Target, a tail assembly chaperone (possibly a single domain of it): MSQFAHLKKMEVQGGKTAEFKMHALEGTPVLTVKPAMESNKAYFNASLKASRSNMRSIRNGNVTAGLLDETRETDRELYGKHIIVGWNNVLDSSGKSVPFDRSVASDFLEALPNWLFDELREFCGTPSNFIEDHQVDTEAVAKNSKSV

Starting design, a minibinder of 94 residues: NDDDDNNSILIGIKFTLERMYLFLANELKDIEDDDDDDDDDDDKRRSKKLRKAIETLETAMEEFENSDSKSDSEDNLDVFEKILKLIAKVFDDQ

Computed backbone of the complex, before any changes:
């Protein structure tokens, strides 16, 4: 469909970052995040490997709402490894700023209440948060990578 | 917040179903892209099961996208468990 080729610029690039502001927390931490989507190949491949374990559990008869908790806990790990790439204004219990570090990010994500972590997941899974908001007919970006 | 808890449950269900969908779609793609398969009857049977499971998930994800966010969280969890049982039954080979 060459007459609609300009729509390909609405595809999410897996390396594109966005800022997620956490107004509910003291200091209003700002997390710099990548998409939690297929275009983020490192995240996607890791999520497929984790999904194999979940499917095995379902096949063995674990068909309860506990899978929601298992999936969320897996995602805290995946997000620490593949989604969060930086932050500002994350505070420790003494109110002091904590520098970004990947192992510290994992600890932060593990400590988040479910509802805050789920807000982070919703943000990272929403394509419009990672798309440049302009139409560029002369900037033919040849990013024809697949997207769902 | 009580509304935040229910919203968190709905978000969790959506992400879990979407994750399962992507996994099953990728498994199906692997079967269809492998030309060195023996054209085994087991591969064809597995491919049909994967397609049925994917259709089940697509319907479920559409239902959750259309659901009222004010729905009772216990009812949403019951629906989620029914979906998981349907998926497990698809893989219970008969």
């Amino acid at each position: 469909m060459s007459q609609f080729a300009h729509l390909k610029k609405m595809e999410v690039q897996g390396g594109k970052t966005a800022e997620f502001k956490m107004h509910a927390l003291e200091g209003t931490p700002v997390l710099t995040v990548k998409p939690a989507m297929e275009s983020n190949k490192a995240y996607f491949n890791a999520s497929l490997k984790a999904s194999r374990s979940n499917m095995r559990s379902i096949r063995n008869g674990n068909v309860t709402a506990g899978l929601l908790d298992e999936t969320r806990e897996t995602d805290r790990e995946l997000y620490g490894k593949h989604i969060i790439v930086g932050w500002n204004n994350v505070l420790d219990s003494s109110g002091k700023s904590v520098p970004f570090d990947r192992s510290v990010a994992s600890d932060f994500l593990e400590a988040l209440p479910n509802w805050l972590f789920d807000e982070l997941r919703e943000f990272c899974g929403t394509p419009s948060n990672f798309i440049e908001d302009h139409q560029v007919d002369t900037e033919a970006v040849a990013k024809n990578s697949k997207s769902v | 917040n009580d509304d935040d808890d229910n919203n968190s449950i709905l978000i969790g269900i959506k992400f879990t179903l979407e994750r399962m969908y992507l996994f099953l779609a990728n498994e199906l793609k692997d079967i269809e892209d492998d030309d060195d398969d023996d054209d085994d009857d087991d591969d064809k049977r597995r491919s049909k099961k994967l397609r049925k499971a994917i259709e089940t998930l697509e319907t479920a994800m559409e239902e959750f996208e259309n659901s009222d966010s004010k729905s009772d969280s216990e009812d949403n969890l019951d629906v989620f468990e029914k979906i998981l049982k349907l998926i497990a039954k698809v893989f219970d080979d008969q």

The site on the target is largely helical. It has a hydrophobic stretch made of Met55, Ile58, Val63, Ala65, Leu67 and Leu68, and further nonpolar surface at Phe44 and Leu48. The charged residues around these include Arg52, Arg59, Asp75, Asp118, Arg121 and Glu122. The starting binder meets this surface with its first and third helices. Every structure and every effect on binding described here is a computed prediction, not a measurement.

## Design 1: Leu84Val

Leu84, in the binder's third helix, rests against the target's Val63 and Leu67. With Leu84Val, predicted binding is about level with the running best, which remains the starting design.

The shorter valine touches the target's Ile58 instead. Elsewhere, binder Asn26 and Asp92 reach target Phe44 and Arg59, while binder Ile11 loses its packing with Glu122, and Phe80 and Glu81 lose theirs with Ala65. The gains and losses appear to cancel.

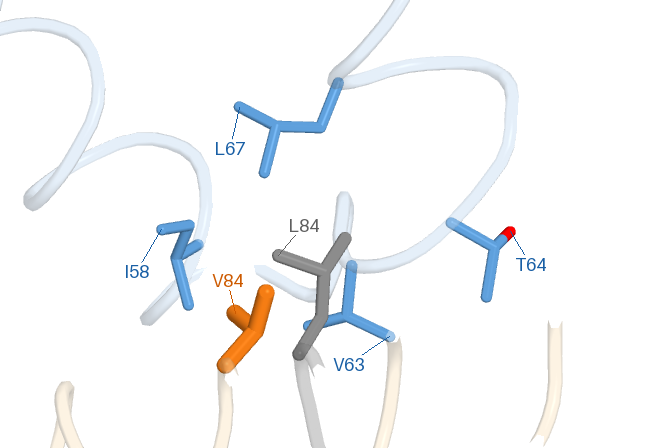
Leu84Val near target Ile58, Val63 and Leu67, with the old side chain in gray, the new one in orange and target residues in blue. The close-ups each come from a single predicted structure, whose polar contacts are dashed; the text goes by what most predictions agree on, which may be fewer bonds.

## Design 2: Leu84Tyr

The same binder leucine, lying against target Val63 and Leu67, now becomes a large aromatic residue. The predicted effect of Leu84Tyr is to weaken binding, and the mutation is dropped.

No dependable arrangement of the complex emerges. A pocket that accepts leucine or valine may be too small for a rigid ring, and may offer no partner for its hydroxyl group.

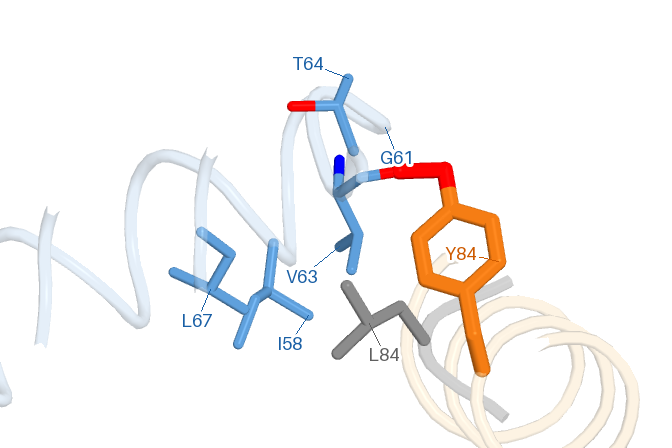
Leu84Tyr beside target Ile58, Gly61, Val63, Thr64 and Leu67.

## Design 3: Glu27Tyr

Glu27, in the binder's first helix, forms a salt bridge with the target's Arg52. For Glu27Tyr, the computed verdict on binding is unfavorable, so glutamate stays.

The binder's placement becomes uncertain. Tyrosine can stack against arginine but cannot balance its charge, so the loss of the ion pair is the likely cost.

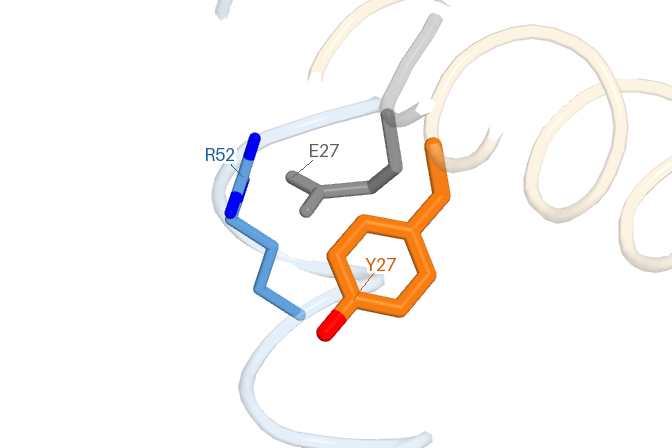
Glu27Tyr and target Arg52.

## Design 4: Leu84Lys

Here a long, positively charged side chain replaces the binder leucine that contacts target Val63 and Leu67. The model suggests that Leu84Lys hinders recognition of the target, and it is set aside.

The complex cannot be modelled with confidence. Burying an amine among hydrocarbon side chains strips it of water with little in return. Taken together, valine, tyrosine and lysine suggest that this position suits an aliphatic residue of moderate size.

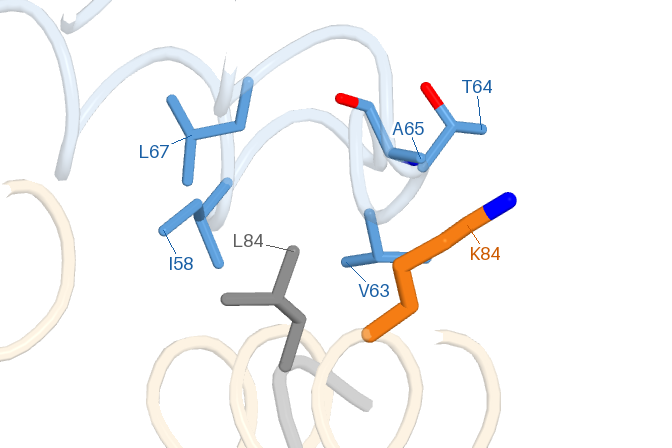
Leu84Lys laid onto the earlier design's pose, near target Ile58, Val63 and Leu67.

## Design 5: Leu24Glu

Leu24, in the binder's first helix, only grazes the target's Met55. Leu24Glu is predicted to give a poorer binder and is not kept.

The variant settles into no clear binding position. So light a contact hardly explains this alone. The carboxylate may be unwelcome beside the hydrophobic stretch, or the leucine may help hold the binder's own helices together.

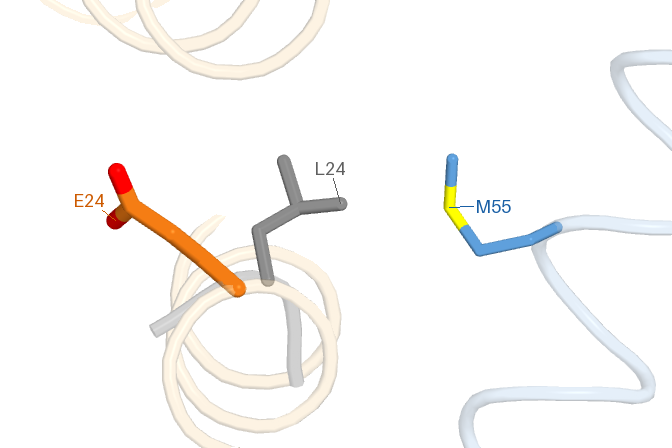
Leu24Glu and target Met55.

## Design 6: Lys85Ile

Lys85, in the binder's third helix, lies against the target's Val63. Lys85Ile is computed to reduce affinity, and lysine is retained.

There is no trustworthy model of the new contacts. Lysine can offer its methylene groups to a valine while keeping its charge in water. Isoleucine, branched close to the backbone, may fit such an edge less well despite being more hydrophobic.

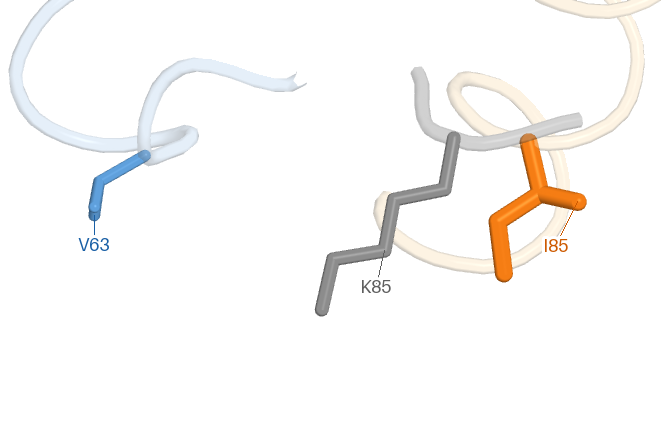
Lys85Ile and target Val63.

## Design 7: Ser8Lys

Ser8, early in the binder's first helix, forms a hydrogen bond with the target's Asp118. With Ser8Lys, predicted binding falls below the running best, which is unchanged.

The docking of the two chains is left in doubt. Although lysine complements aspartate in charge, it is probably too long to replace a short hydroxyl at close range.

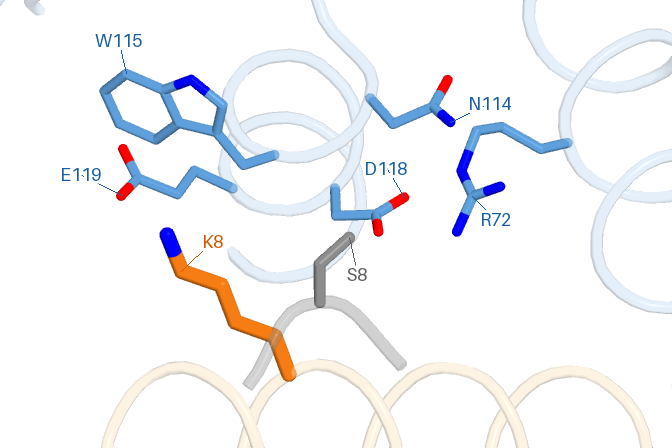
Ser8Lys among target Arg72, Asn114, Trp115, Asp118 and Glu119.

## Design 8: Lys29Gln

Lys29, in the binder's first helix, has no lasting contact with the target. Lys29Gln is expected to leave binding much as it is, and is not carried forward.

Glutamine likewise finds no steady partner, though binder Leu77, on another helix, now rests on target Ala65. Exchanging one long polar side chain for another away from the contact surface seems to matter little.

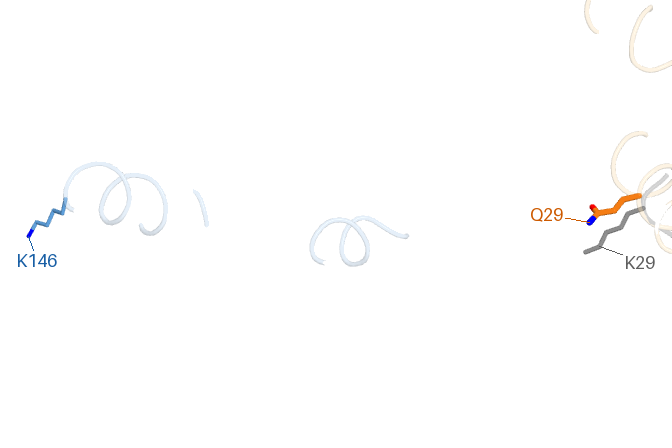
Lys29Gln and target Lys146.

## Design 9: Leu77Asn

Leu77, in the binder's third helix, brushes the target's Ala65 and Leu68. The predicted verdict on Leu77Asn is unfavorable for binding, so leucine remains.

The prediction yields no well-defined complex. Asparagine is polar and a weaker helix former than leucine, and either property could unsettle the helix where it meets the hydrophobic stretch.

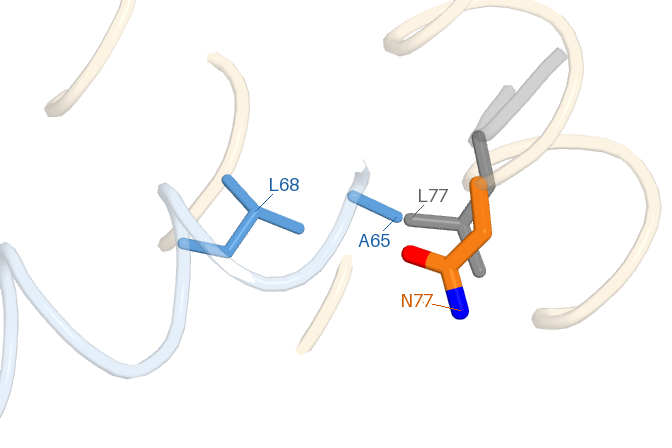
Leu77Asn beside target Ala65 and Leu68.

## Design 10: Leu22Asp

Leu22, in the binder's first helix, leans on the target's Phe44. The model suggests that Leu22Asp enhances recognition of the target, and this design becomes the running best.

Aspartate keeps the contact with Phe44. Binder Arg19 gains a hydrogen bond to target Ser47, while binder Phe23 loses its contact with Leu48. A shorter side chain may let the helix sit slightly differently, but the contacts do not clearly explain why aspartate is preferred beside an aromatic ring.

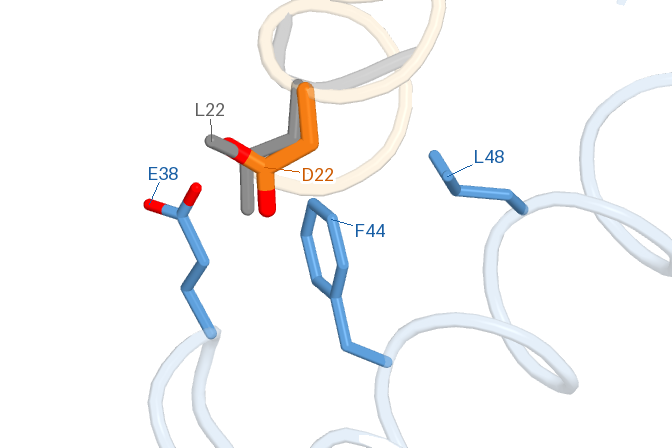
Leu22Asp near target Glu38, Phe44 and Leu48.

## Design 11: Arg19Ser

In the running best, the binder's Arg19 forms a hydrogen bond with target Ser47 and a salt bridge with Asp75. Arg19Ser is predicted to make a far poorer binder and is discarded.

No reliable binding mode remains. Serine has neither the reach nor the charge of arginine. The size of the loss suggests that Arg19 is an anchor, whose directional bonds help fix the first helix on the target.

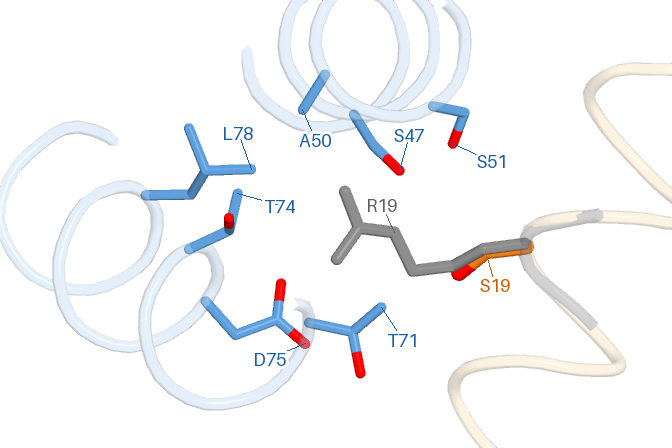
Arg19Ser laid onto the earlier design's pose, near target Ser47, Ser51, Thr71, Asp75 and Leu78.

## Design 12: Leu77Trp

The binder's Leu77, in light contact with target Ala65 and Leu68, is exchanged for the largest side chain. Leu77Trp is computed to reduce affinity sharply, and it is not adopted.

The model cannot place this variant securely. The indole ring may crowd the target or the binder's own core. Since asparagine also fares worse here, the position appears to need both nonpolar character and limited bulk.

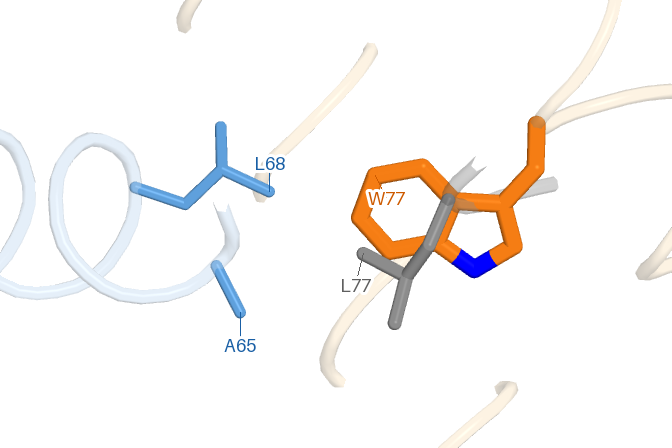
Leu77Trp beside target Ala65 and Leu68.

## Design 13: Met20Leu

Met20, in the binder's first helix, nestles against the target's Met55 and Ile58. With Met20Leu, predicted binding rises above the running best, and the mutation joins Leu22Asp.

Leucine keeps only the contact with Ile58. Binder Phe23 regains target Leu48 and binder Leu77 rests on Ala65, while binder Asp4 leaves Trp115 and Arg19 gives up its hydrogen bond to Ser47. Leucine has fewer rotatable bonds than methionine, so it may cost less to immobilize and may seat the neighboring nonpolar residues better.

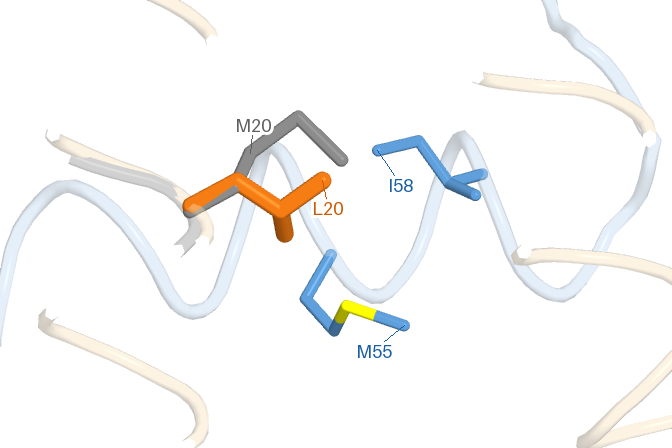
Met20Leu beside target Met55 and Ile58.

## Design 14: Ile13Pro

Ile13, within the binder's first helix, contacts the target's Leu68. The predicted effect of Ile13Pro is to weaken binding greatly, so isoleucine stays.

The complex loses any dependable geometry. Proline lacks the amide hydrogen needed for a helical hydrogen bond. It probably distorts the helix that presents Thr16, Arg19 and Phe23 to the target, so the damage would extend well beyond its own contact.

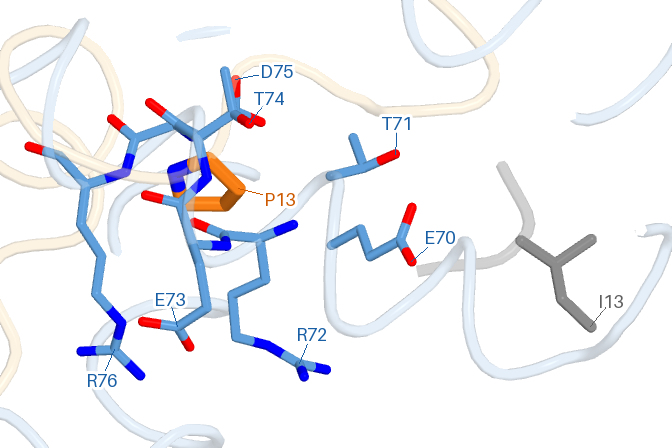
Ile13Pro laid onto the earlier design's pose, near target residues Glu70 to Arg76.

## Design 15: Arg46Glu

Arg46, in the binder's second helix, sits close to the target's Arg59, which is also positively charged. The computed verdict on Arg46Glu is favorable for binding, and it enters the running best alongside Leu22Asp and Met20Leu.

The glutamate forms a salt bridge with Arg59, and the other contacts hold. The likely reason for the gain is that reversing the charge removes a repulsion and adds an attraction in the same step.

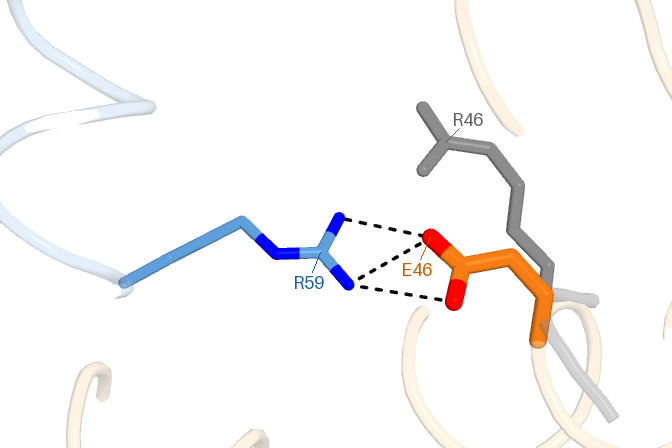
Arg46Glu and target Arg59.

## Design 16: Glu55Lys

The binder's Glu55, also in the second helix, makes no persistent contact with the target. The model suggests that Glu55Lys hinders recognition, and glutamate is kept.

Lysine makes no steady contact either, so the interface does not explain the result. Longer-range electrostatics or charge pairing within the binder could be responsible.

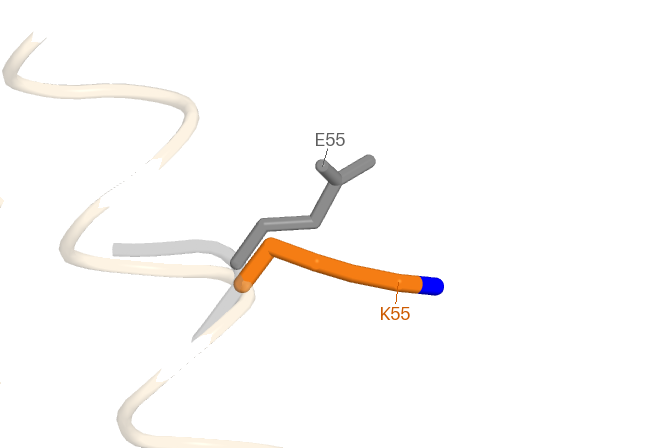
Glu55Lys, with no target residue near enough to be drawn.

## Design 17: Asp22Gly

The binder's Asp22 lies against the target's Phe44. Asp22Gly is expected to give a weaker binder, and the running best retains aspartate.

Glycine only skims target Phe44 and Leu48, although binder Asn26 now reaches Phe44. Both leucine and aspartate supply a side chain for that ring to meet. Glycine supplies none, and its flexibility may also loosen the helix.

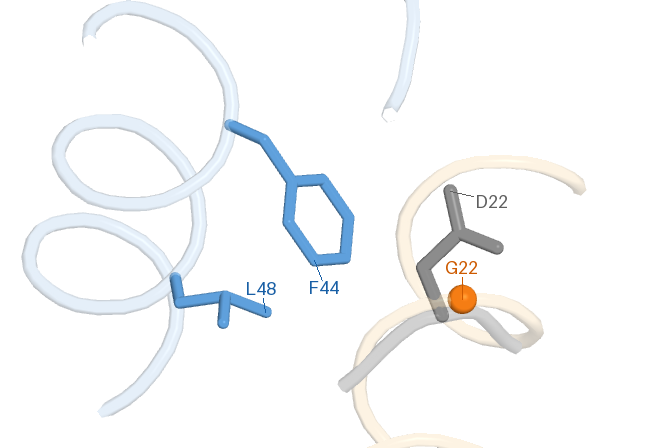
Asp22Gly near target Phe44 and Leu48.

## Design 18: Phe15Val

Phe15, in the binder's first helix, lies across the target's Arg121 and Glu122. Phe15Val is predicted to enhance affinity and is carried forward.

Valine touches Arg121 but no longer Glu122, and the backbone of binder Asn1 gains a hydrogen bond to target Asp69. A large ring may be more than this charged surface comfortably accommodates, and a compact side chain may let the start of the binder settle better.

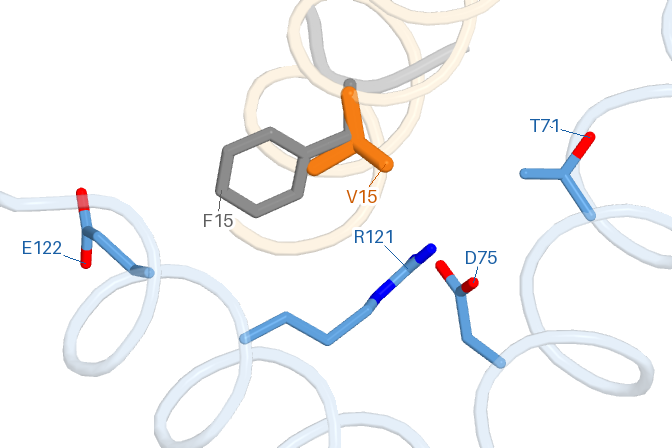
Phe15Val near target Thr71, Asp75, Arg121 and Glu122.

## The final design

The best design overall carries Phe15Val, Met20Leu, Leu22Asp and Arg46Glu: NDDDDNNSILIGIKVTLERLYDFLANELKDIEDDDDDDDDDDDKRESKKLRKAIETLETAMEEFENSDSKSDSEDNLDVFEKILKLIAKVFDDQ

It is predicted to bind far better than the starting design, and its interface is modelled with confidence.

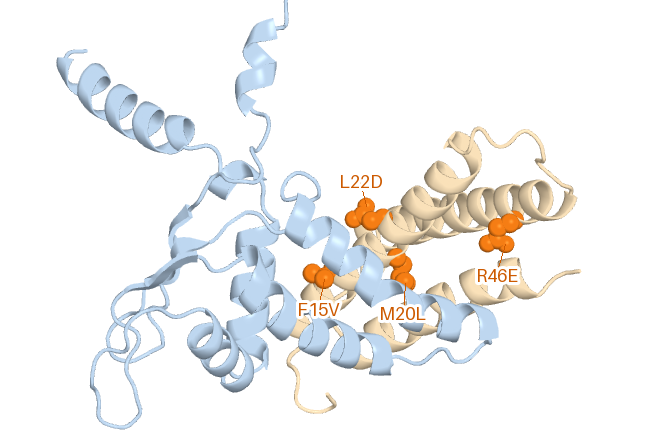
The whole final complex, with the target in pale blue, the binder in pale orange and the side chains that differ from the start as orange spheres.

## What the target wants from a binder

The predictions favor well-fitted nonpolar side chains along the target's hydrophobic stretch. Binder Ile13, Thr16 and Phe80 cover the area around target Leu67 and Leu68, Leu84 meets Val63 and Leu67, and Leu20, Ile87 and Ala88 gather on Ile58. Binder Phe23, Leu24 and Phe91 surround target Met55. Several of these are never mutated, so their roles rest on modelled contacts alone. Leucine is the preferred residue among those tried at binder positions 20, 24 and 77, and valine does about as well as leucine at 84.

Around this core, the predictions favor polar partners matched in both charge and length. Binder Arg19, paired with target Asp75, appears especially important. Glutamates at binder positions 27 and 46 answer target Arg52 and Arg59, and the short Ser8 suits Asp118. At the edges, the preferences are a compact valine at binder position 15 against target Arg121, aspartate at 22 against Phe44, and lysine at 85 against Val63.

The predictions disfavor large aromatic rings at binder positions 15, 77 and 84, charged or polar replacements for the leucines at 24, 77 and 84, and a positive charge facing target Arg59. They also disfavor proline at 13 and glycine at 22, both within the first helix. A position that scarcely touches the target, or like binder Glu55 lies clear of it, cannot be assumed free to change.